# Redesigning a three-helix minibinder against PhnN

Our target was the bacterial enzyme ribose 1,5-bisphosphate phosphokinase, PhnN, and our binder was a 66-residue helical minibinder.

Target sequence: MTDARLIYVVGPSGAGKDTLIACARVAVDGRLPVAFAHRYITRPADAGGESHVALTEAEYAERLGRGLFAMAWDSHGLRYAIGREIDLWLDAGMTVVVNGSRAWLPRALALYPHLVPVVLTVAPDELRRRLIARGREAPEQIEARLARAAAFQVDAPSAVVIDNSGPIDQAVEALLTVLRAPLRQPA

Starting binder sequence: QDEDEEEESDEEYIDRAIELLRRLREIFREGSDDEEERLEALYREFAGFLGEERFEQLYDLAEQAQ

Predicted structure:
Amino acid sequence: MTDARLIYVVGPSGAGKDTLIACARVAVDGRLPVAFAHRYITRPADAGGESHVALTEAEYAERLGRGLFAMAWDSHGLRYAIGREIDLWLDAGMTVVVNGSRAWLPRALALYPHLVPVVLTVAPDELRRRLIARGREAPEQIEARLARAAAFQVDAPSAVVIDNSGPIDQAVEALLTVLRAPLRQPA
Amino acid sequence: QDEDEEEESDEEYIDRAIELLRRLREIFREGSDDEEERLEALYREFAGFLGEERFEQLYDLAEQAQ
Repeated sequence: MTDARLIYVVGPSGAGKDTLIACARVAVDGRLPVAFAHRYITRPADAGGESHVALTEAEYAERLGRGLFAMAWDSHGLRYAIGREIDLWLDAGMTVVVNGSRAWLPRALALYPHLVPVVLTVAPDELRRRLIARGREAPEQIEARLARAAAFQVDAPSAVVIDNSGPIDQAVEALLTVLRAPLRQPA
Repeated sequence: QDEDEEEESDEEYIDRAIELLRRLREIFREGSDDEEERLEALYREFAGFLGEERFEQLYDLAEQAQ
């Protein structure tokens, strides 16, 4: 099943999901048959974080209306999508990594019943330490992030859990193990 | 170097990239007086194998992740 090679990564805000995926992409450097899907977002380029494909609202609506997105959701006033190119990549024998939405996961499973959810976790004490060390957030913002992380749950028994409480290289190695799994037919 | 250079696996490249990420994180976390010297030594050790561009990308990600 080609969708068994679709890796859907989720995690609470502050768990380091974007950085984990970026590290893995650079480390792989095209040396595994793995594609890291860009997200299409109605946020200007250059907003920091992930390297996304920036669309205006009108551009997004045009592509949505023509069925060009495999996945599409709204979050915090922005519109997100994964393009239909992931279907082509899966059919070409690639493993595909998606920076996904927890809330959209049930719909993703309806479309791709064999996708592999990867759930990124961080111990609360470690998340607190990271947020304090950054020095960018007020104490109430830190507690809000901790509360959101504690409430983060994924109801998917097939999910692979990756702990990102330690050095990020350990989480990268864990993700690469998932990507290298024998889900592919013999080459 | 050995006869297997062209067969040196893509897995070895990936493993070396992960090792570089780990080594960079250790240096940034420690923040010792010799940080610049240690970073330059890592560059000499890894940049020829991984390439300068990939070294720079991993450097930036490791610095961001601290």

The structures here were computed, and the gains and losses in binding are a model's predictions, not laboratory measurements.

The site combined two target helical stretches with the loops beside them. The first stretch offered T19, A22, C23, V26, A27 and V28, and led into a loop with D29, R31 and L32. The second offered I168, D169, V172, E173 and L176, with R180 further along. So the surface was greasy in the middle and charged at its edges. The binder met it with helices 1 and 3, while helix 2 sat away from the contacts. Each variant was compared with the incumbent, the best design so far.

## I14L

The first mutation, I14L, fell on the binder's helix 1. It was a poorer predicted binder, and the incumbent stayed. I14 had sat against target V28 and L32. The model did not place the leucine variant confidently, so its new contacts could not be read. Both side chains are greasy and equal in size, so bulk and polarity did not explain the loss; perhaps the shape of the side chain mattered.

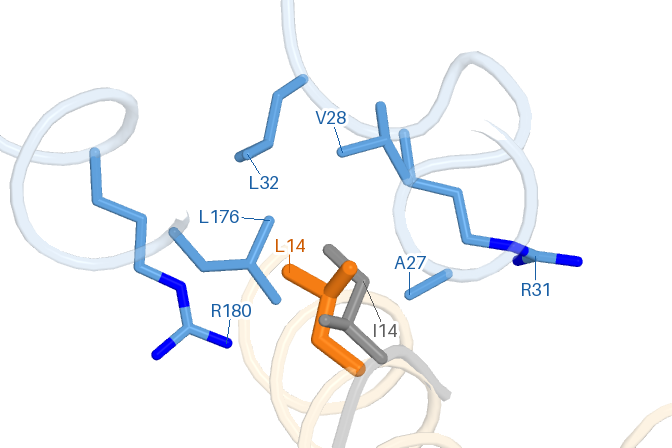
Close-up of I14L, with the old side chain in gray, the new one in orange and target residues, including V28, L32 and R180, in blue. Dashes in these pictures mark polar contacts in a single prediction; only those that persist from model to model count as bonds in the text.

## A65L

A65L changed a small residue near the end of helix 3. This variant, too, was predicted to destabilize the complex, and it was dropped. A65 had only grazed target T19 and I168. Leucine is much bulkier, and we inferred that there was little room for it, although the model gave no reliable pose to confirm this.

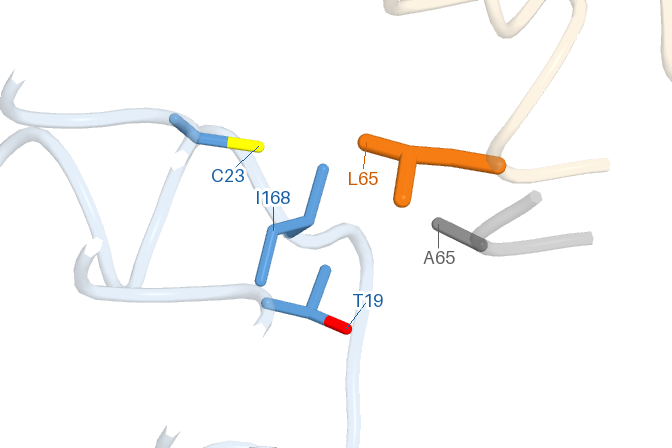
Close-up of A65L, with target residues T19, C23 and I168.

## R54A

On helix 3, R54A replaced a long, positively charged side chain with a methyl group. It was a poorer predicted binder, so R54 was retained. The arginine had lain against target D29 and formed a salt bridge with it. Alanine can do neither to any real extent, which probably accounted for the loss, though the variant's own pose was uncertain.

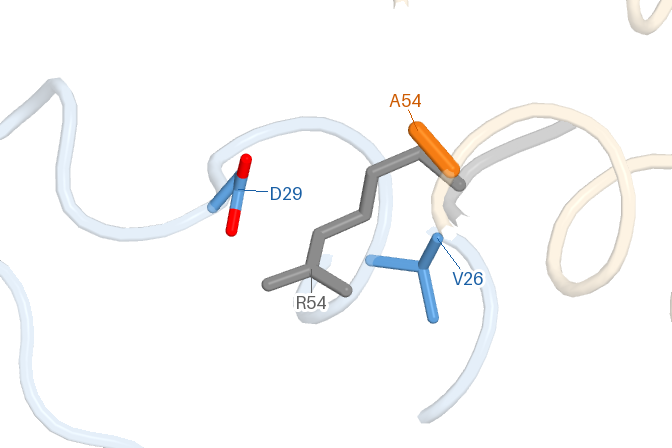
Close-up of R54A, laid onto the earlier design's pose, with target residues V26 and D29.

## Q64W

Q64W put a large aromatic ring near the end of helix 3. The predicted effect was close to nil, and the mutation was not carried forward. Q64 had hydrogen-bonded to target T19. W64 gave that up and rested on target G49 instead, while binder L21 lost its contact with D169. The new aromatic surface may simply have paid for what was lost.

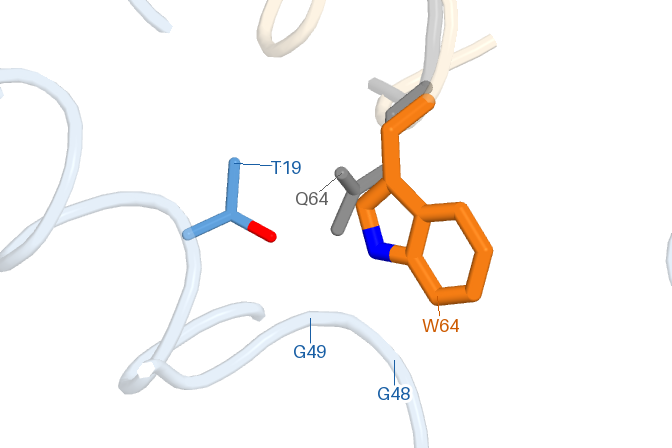
Close-up of Q64W, with target residues T19, G48 and G49.

## I18L

I18L swapped one greasy side chain for another on helix 1. It was predicted to stabilize the complex, and L18 entered the incumbent. I18 had touched only target L176; L18 reached V172, E173 and L176. Elsewhere, L61 gave up its contact with V26. We inferred that the wider greasy contact at position 18 outweighed that loss.

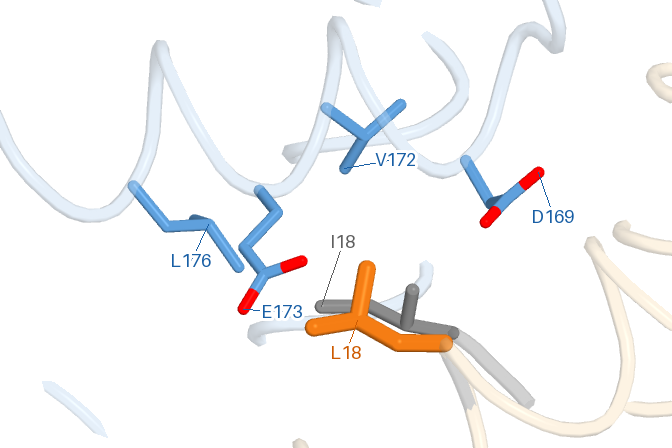
Close-up of I18L, with target residues D169, V172, E173 and L176.

## E8V

E8V removed a negative charge near the start of helix 1. The variant was a far poorer predicted binder, and E8 stayed. Yet E8 had made no steady contact with the target, and V8 had no confident placement. The contacts therefore did not explain this result.

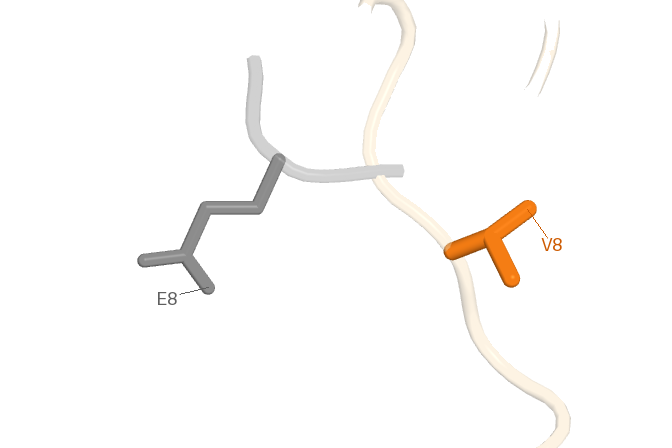
Close-up of E8V, laid onto the earlier design's pose, with no target residue close enough to be drawn.

## Q57R

Q57R added a positive charge in the middle of helix 3. It left predicted binding essentially unchanged, and the incumbent kept Q57. The glutamine had covered target V26, and the arginine still did. But R57 also came close to the target's own R25, a pairing of like charges. That may have cancelled any benefit of the longer side chain.

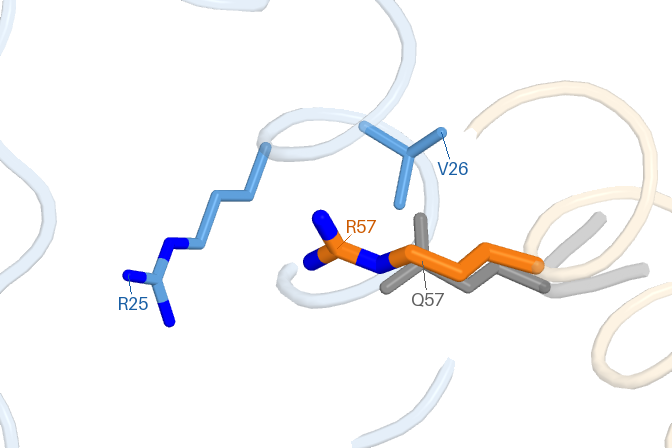
Close-up of Q57R, with target residues R25 and V26.

## L58P

Next along helix 3 came L58P. It was predicted to destabilize the complex severely, and was rejected. L58 had been another greasy contact for target V26. Proline commonly disrupts helices, so the damage probably extended beyond one lost side chain; the model found no dependable pose for the variant.

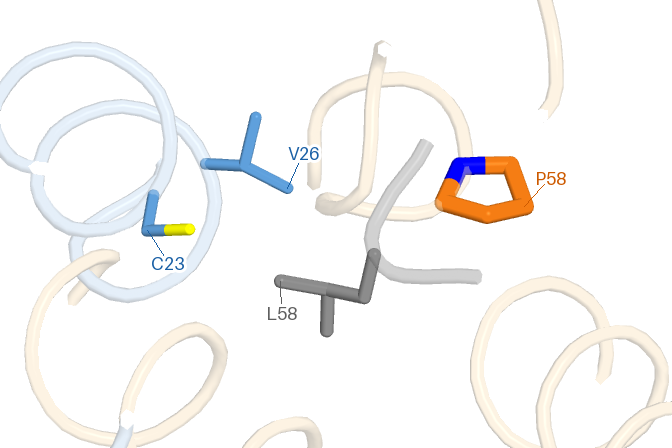
Close-up of L58P, laid onto the earlier design's pose, with target residues C23 and V26.

## L18A

L18A returned to helix 1 and cut the newly adopted leucine back to alanine. The result was a much poorer predicted binder, so L18 remained. That leucine had been covering target V172, E173 and L176. Alanine is too small to fill the same space, which was the likely cause, although A18 itself was not confidently posed.

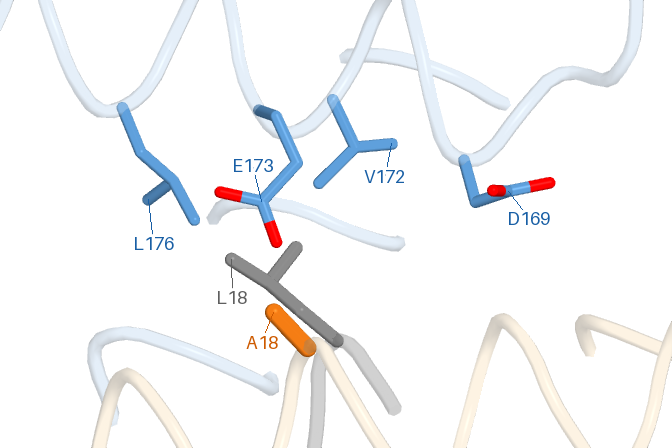
Close-up of L18A, with target residues D169, V172, E173 and L176.

## F49I

F49I replaced an aromatic side chain with a smaller, branched one on helix 2, away from the interface. This was a better predicted binder, and I49 joined L18 in the incumbent. Neither F49 nor I49 held a steady contact with the target. The gain might have come through the binder's own packing, but the contacts could not show that.

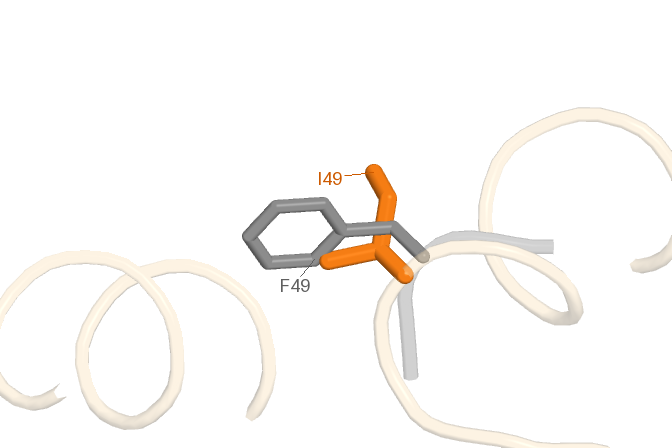
Close-up of F49I, with no target residue close enough to be drawn.

## I14W

I14W placed a bulky aromatic ring on helix 1. It was predicted to destabilize the complex strongly, and I14 was kept. In the incumbent of that stage, I14 rested against target L32. Tryptophan was probably too large for the space, but without a confident pose we could not see where it would have gone.

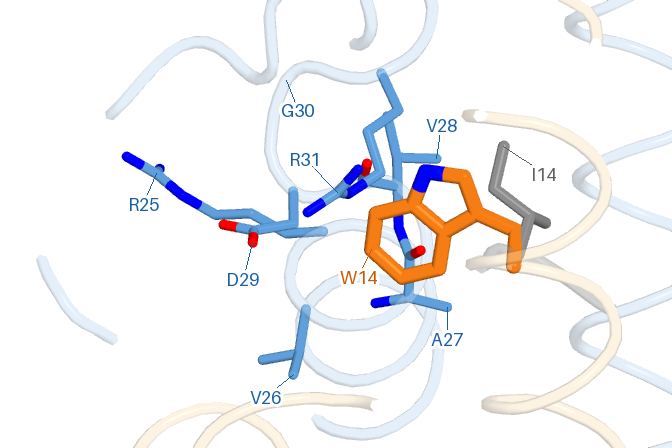
Close-up of I14W, laid onto the earlier design's pose, with target residues including V28, D29 and R31.

## R54Q

R54Q took the charge off position 54 but kept a fairly long, polar side chain. Predicted binding was practically level with the incumbent's, and R54 stayed in place. R54 had covered V26 and D29 and held its salt bridge to D29; Q54 kept only V26. Meanwhile, binder Y13 gained a hydrogen bond to the backbone of V26 and a contact with A27, and L61 reached T19. Those gains may have offset the missing salt bridge.

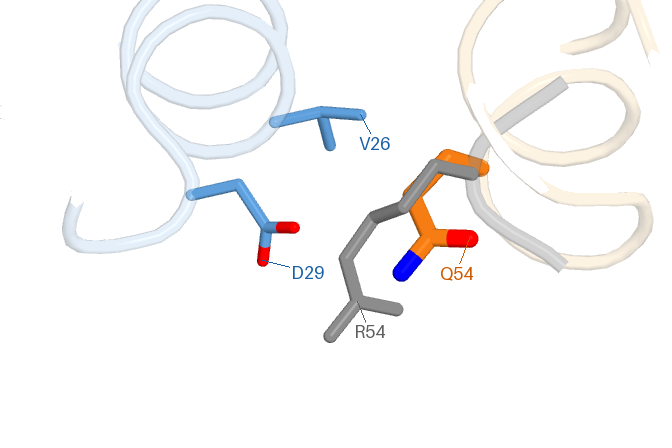
Close-up of R54Q, with target residues V26 and D29.

## R54W

R54W put an uncharged aromatic ring at the same place. It was a far poorer predicted binder and was not adopted. Tryptophan cannot replace the arginine's salt bridge to D29, and its bulk may have added to the problem. No confident pose was available to separate the two.

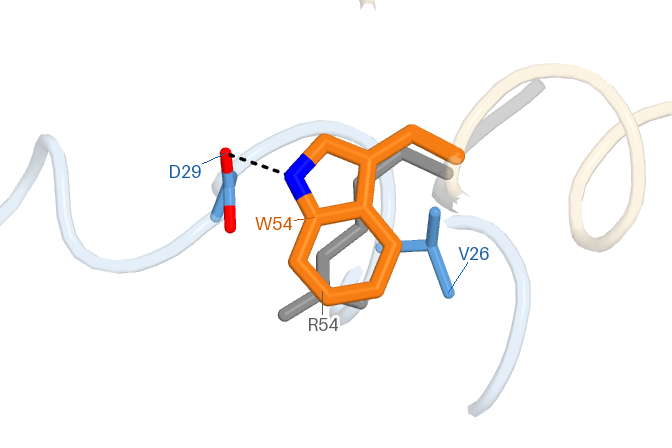
Close-up of R54W, with target residues V26 and D29.

## L61Q

L61Q introduced a polar side chain into the greasy face of helix 3. It was predicted to destabilize the complex by a wide margin, and L61 was retained. The leucine had nestled against target A22 and C23. Glutamine is poorly suited to such a greasy patch, which was the simplest reading, even though its pose was unreliable.

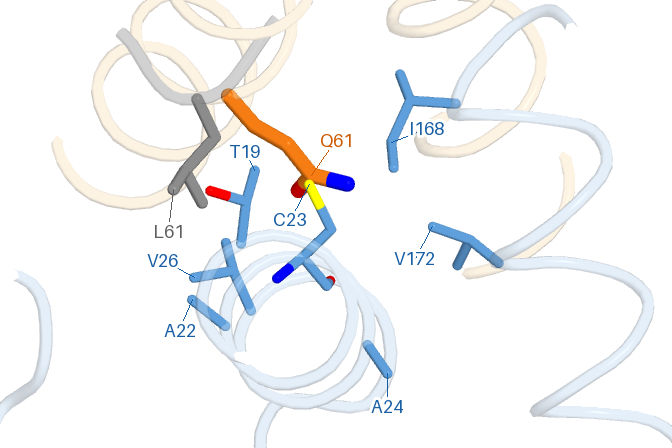
Close-up of L61Q, laid onto the earlier design's pose, with target residues including A22, C23 and V26.

## Q66F

Q66F altered the binder's last residue, in the loop after helix 3. It was a poorer predicted binder, and Q66 stayed. Both side chains only brushed target R129, so the phenylalanine gained nothing there. Elsewhere, binder E11 lost a salt bridge with target R180, which may have contributed to the drop.

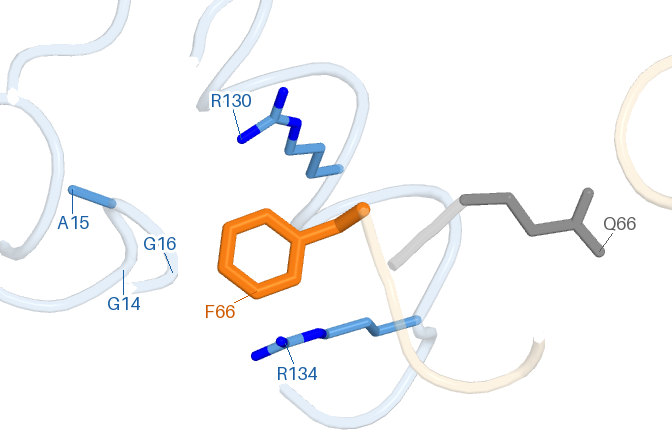
Close-up of Q66F, with target residues G14, A15, G16, R130 and R134.

## I14P

I14P set a proline within helix 1. The complex was predicted to be greatly destabilized, and the incumbent was unchanged. I14 had still been resting on target L32. Proline fits poorly inside a helix, so a disturbed backbone was a reasonable suspicion, but the model gave no trustworthy pose to test it.

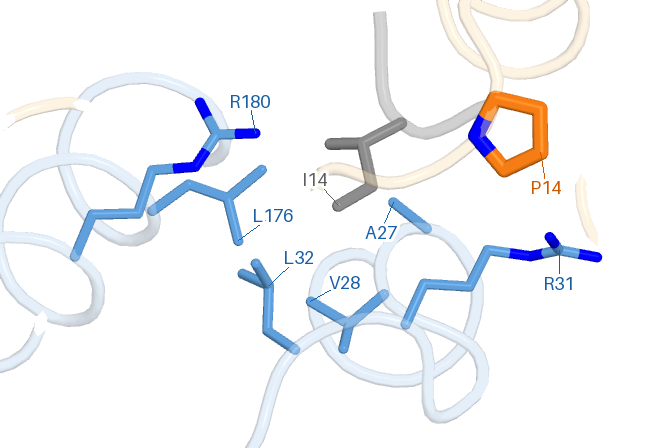
Close-up of I14P, laid onto the earlier design's pose, with target residues including V28, L32 and R180.

## R25N

R25N, towards the end of helix 1, exchanged a long charged side chain for a short neutral one. It was predicted to stabilize the complex, and N25 was carried forward with L18 and I49. R25 had touched target P167 and formed a salt bridge with D169. N25 kept the P167 contact and replaced the salt bridge with a hydrogen bond to D169. In addition, the backbone of E11 gained a hydrogen bond to R180. That extra bond may have helped, but the contacts did not fully explain why losing a salt bridge paid off.

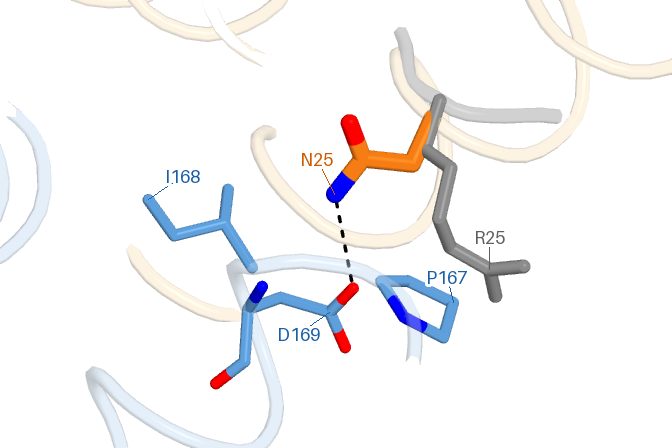
Close-up of R25N, with target residues P167, I168 and D169.

## R54N

R54N tested a shorter polar side chain on helix 3. It was a far poorer predicted binder, and R54 stayed. N54 still touched V26 and hydrogen-bonded to D29, but the salt bridge and the packing against D29 were gone. Asparagine's shorter reach may have mattered, though the surviving contacts made so large a loss hard to explain.

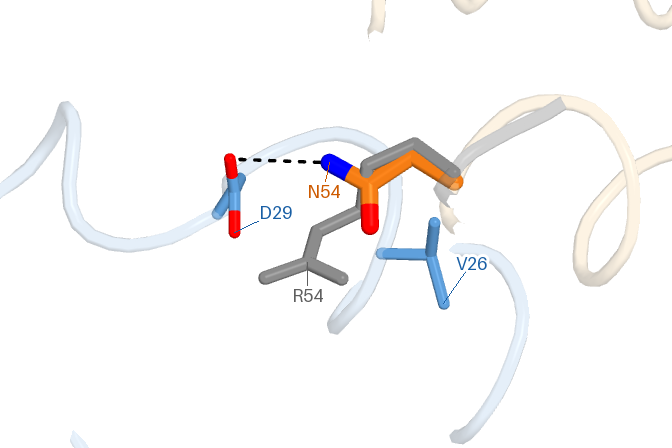
Close-up of R54N, with target residues V26 and D29.

## The best design

The overall best was the incumbent carrying I18L, F49I and R25N, and it was a far better predicted binder than the starting design.

Final binder sequence: QDEDEEEESDEEYIDRALELLRRLNEIFREGSDDEEERLEALYREFAGILGEERFEQLYDLAEQAQ

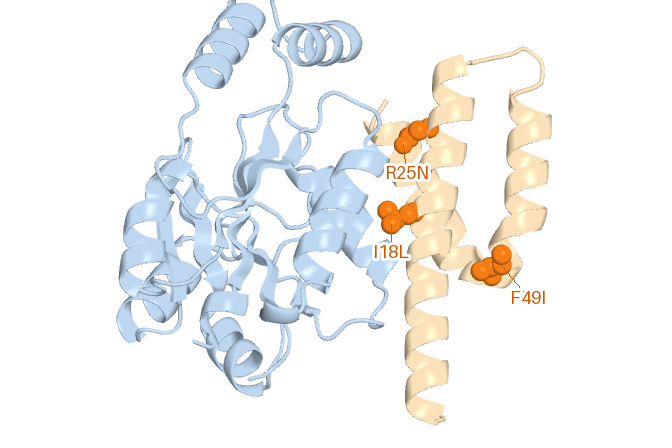
The whole final complex, with the target in pale blue, the binder in pale orange and the side chains that differ from the start as orange spheres.

## What this target wants from a binder

The predictions favored a greasy core with polar contacts around it. On helix 1, position 18 wanted a full-sized greasy side chain against V172 and L176: leucine beat isoleucine, and alanine failed badly. Position 14, near L32, favored isoleucine over leucine, tryptophan and proline. On helix 3, L61 suited the patch around A22 and C23, where glutamine did poorly, and L58 covered V26, where proline did poorly.

At the edges, position 54 favored a long polar side chain beside V26 and D29. Arginine and glutamine were nearly equal, so the charge was not strictly needed, while alanine, asparagine and tryptophan all lost. Position 25 favored asparagine near D169 over arginine, a reminder that a salt bridge is not always the better choice. Positions 57 and 64 tolerated the one change tried at each.

The predictions advised against proline within the interface helices, and against extra bulk at A65 and Q66. Finally, E8 and F49 touched nothing steadily, yet changing them mattered, in opposite directions. Residues outside the interface deserve attention too, even when the contacts cannot say why.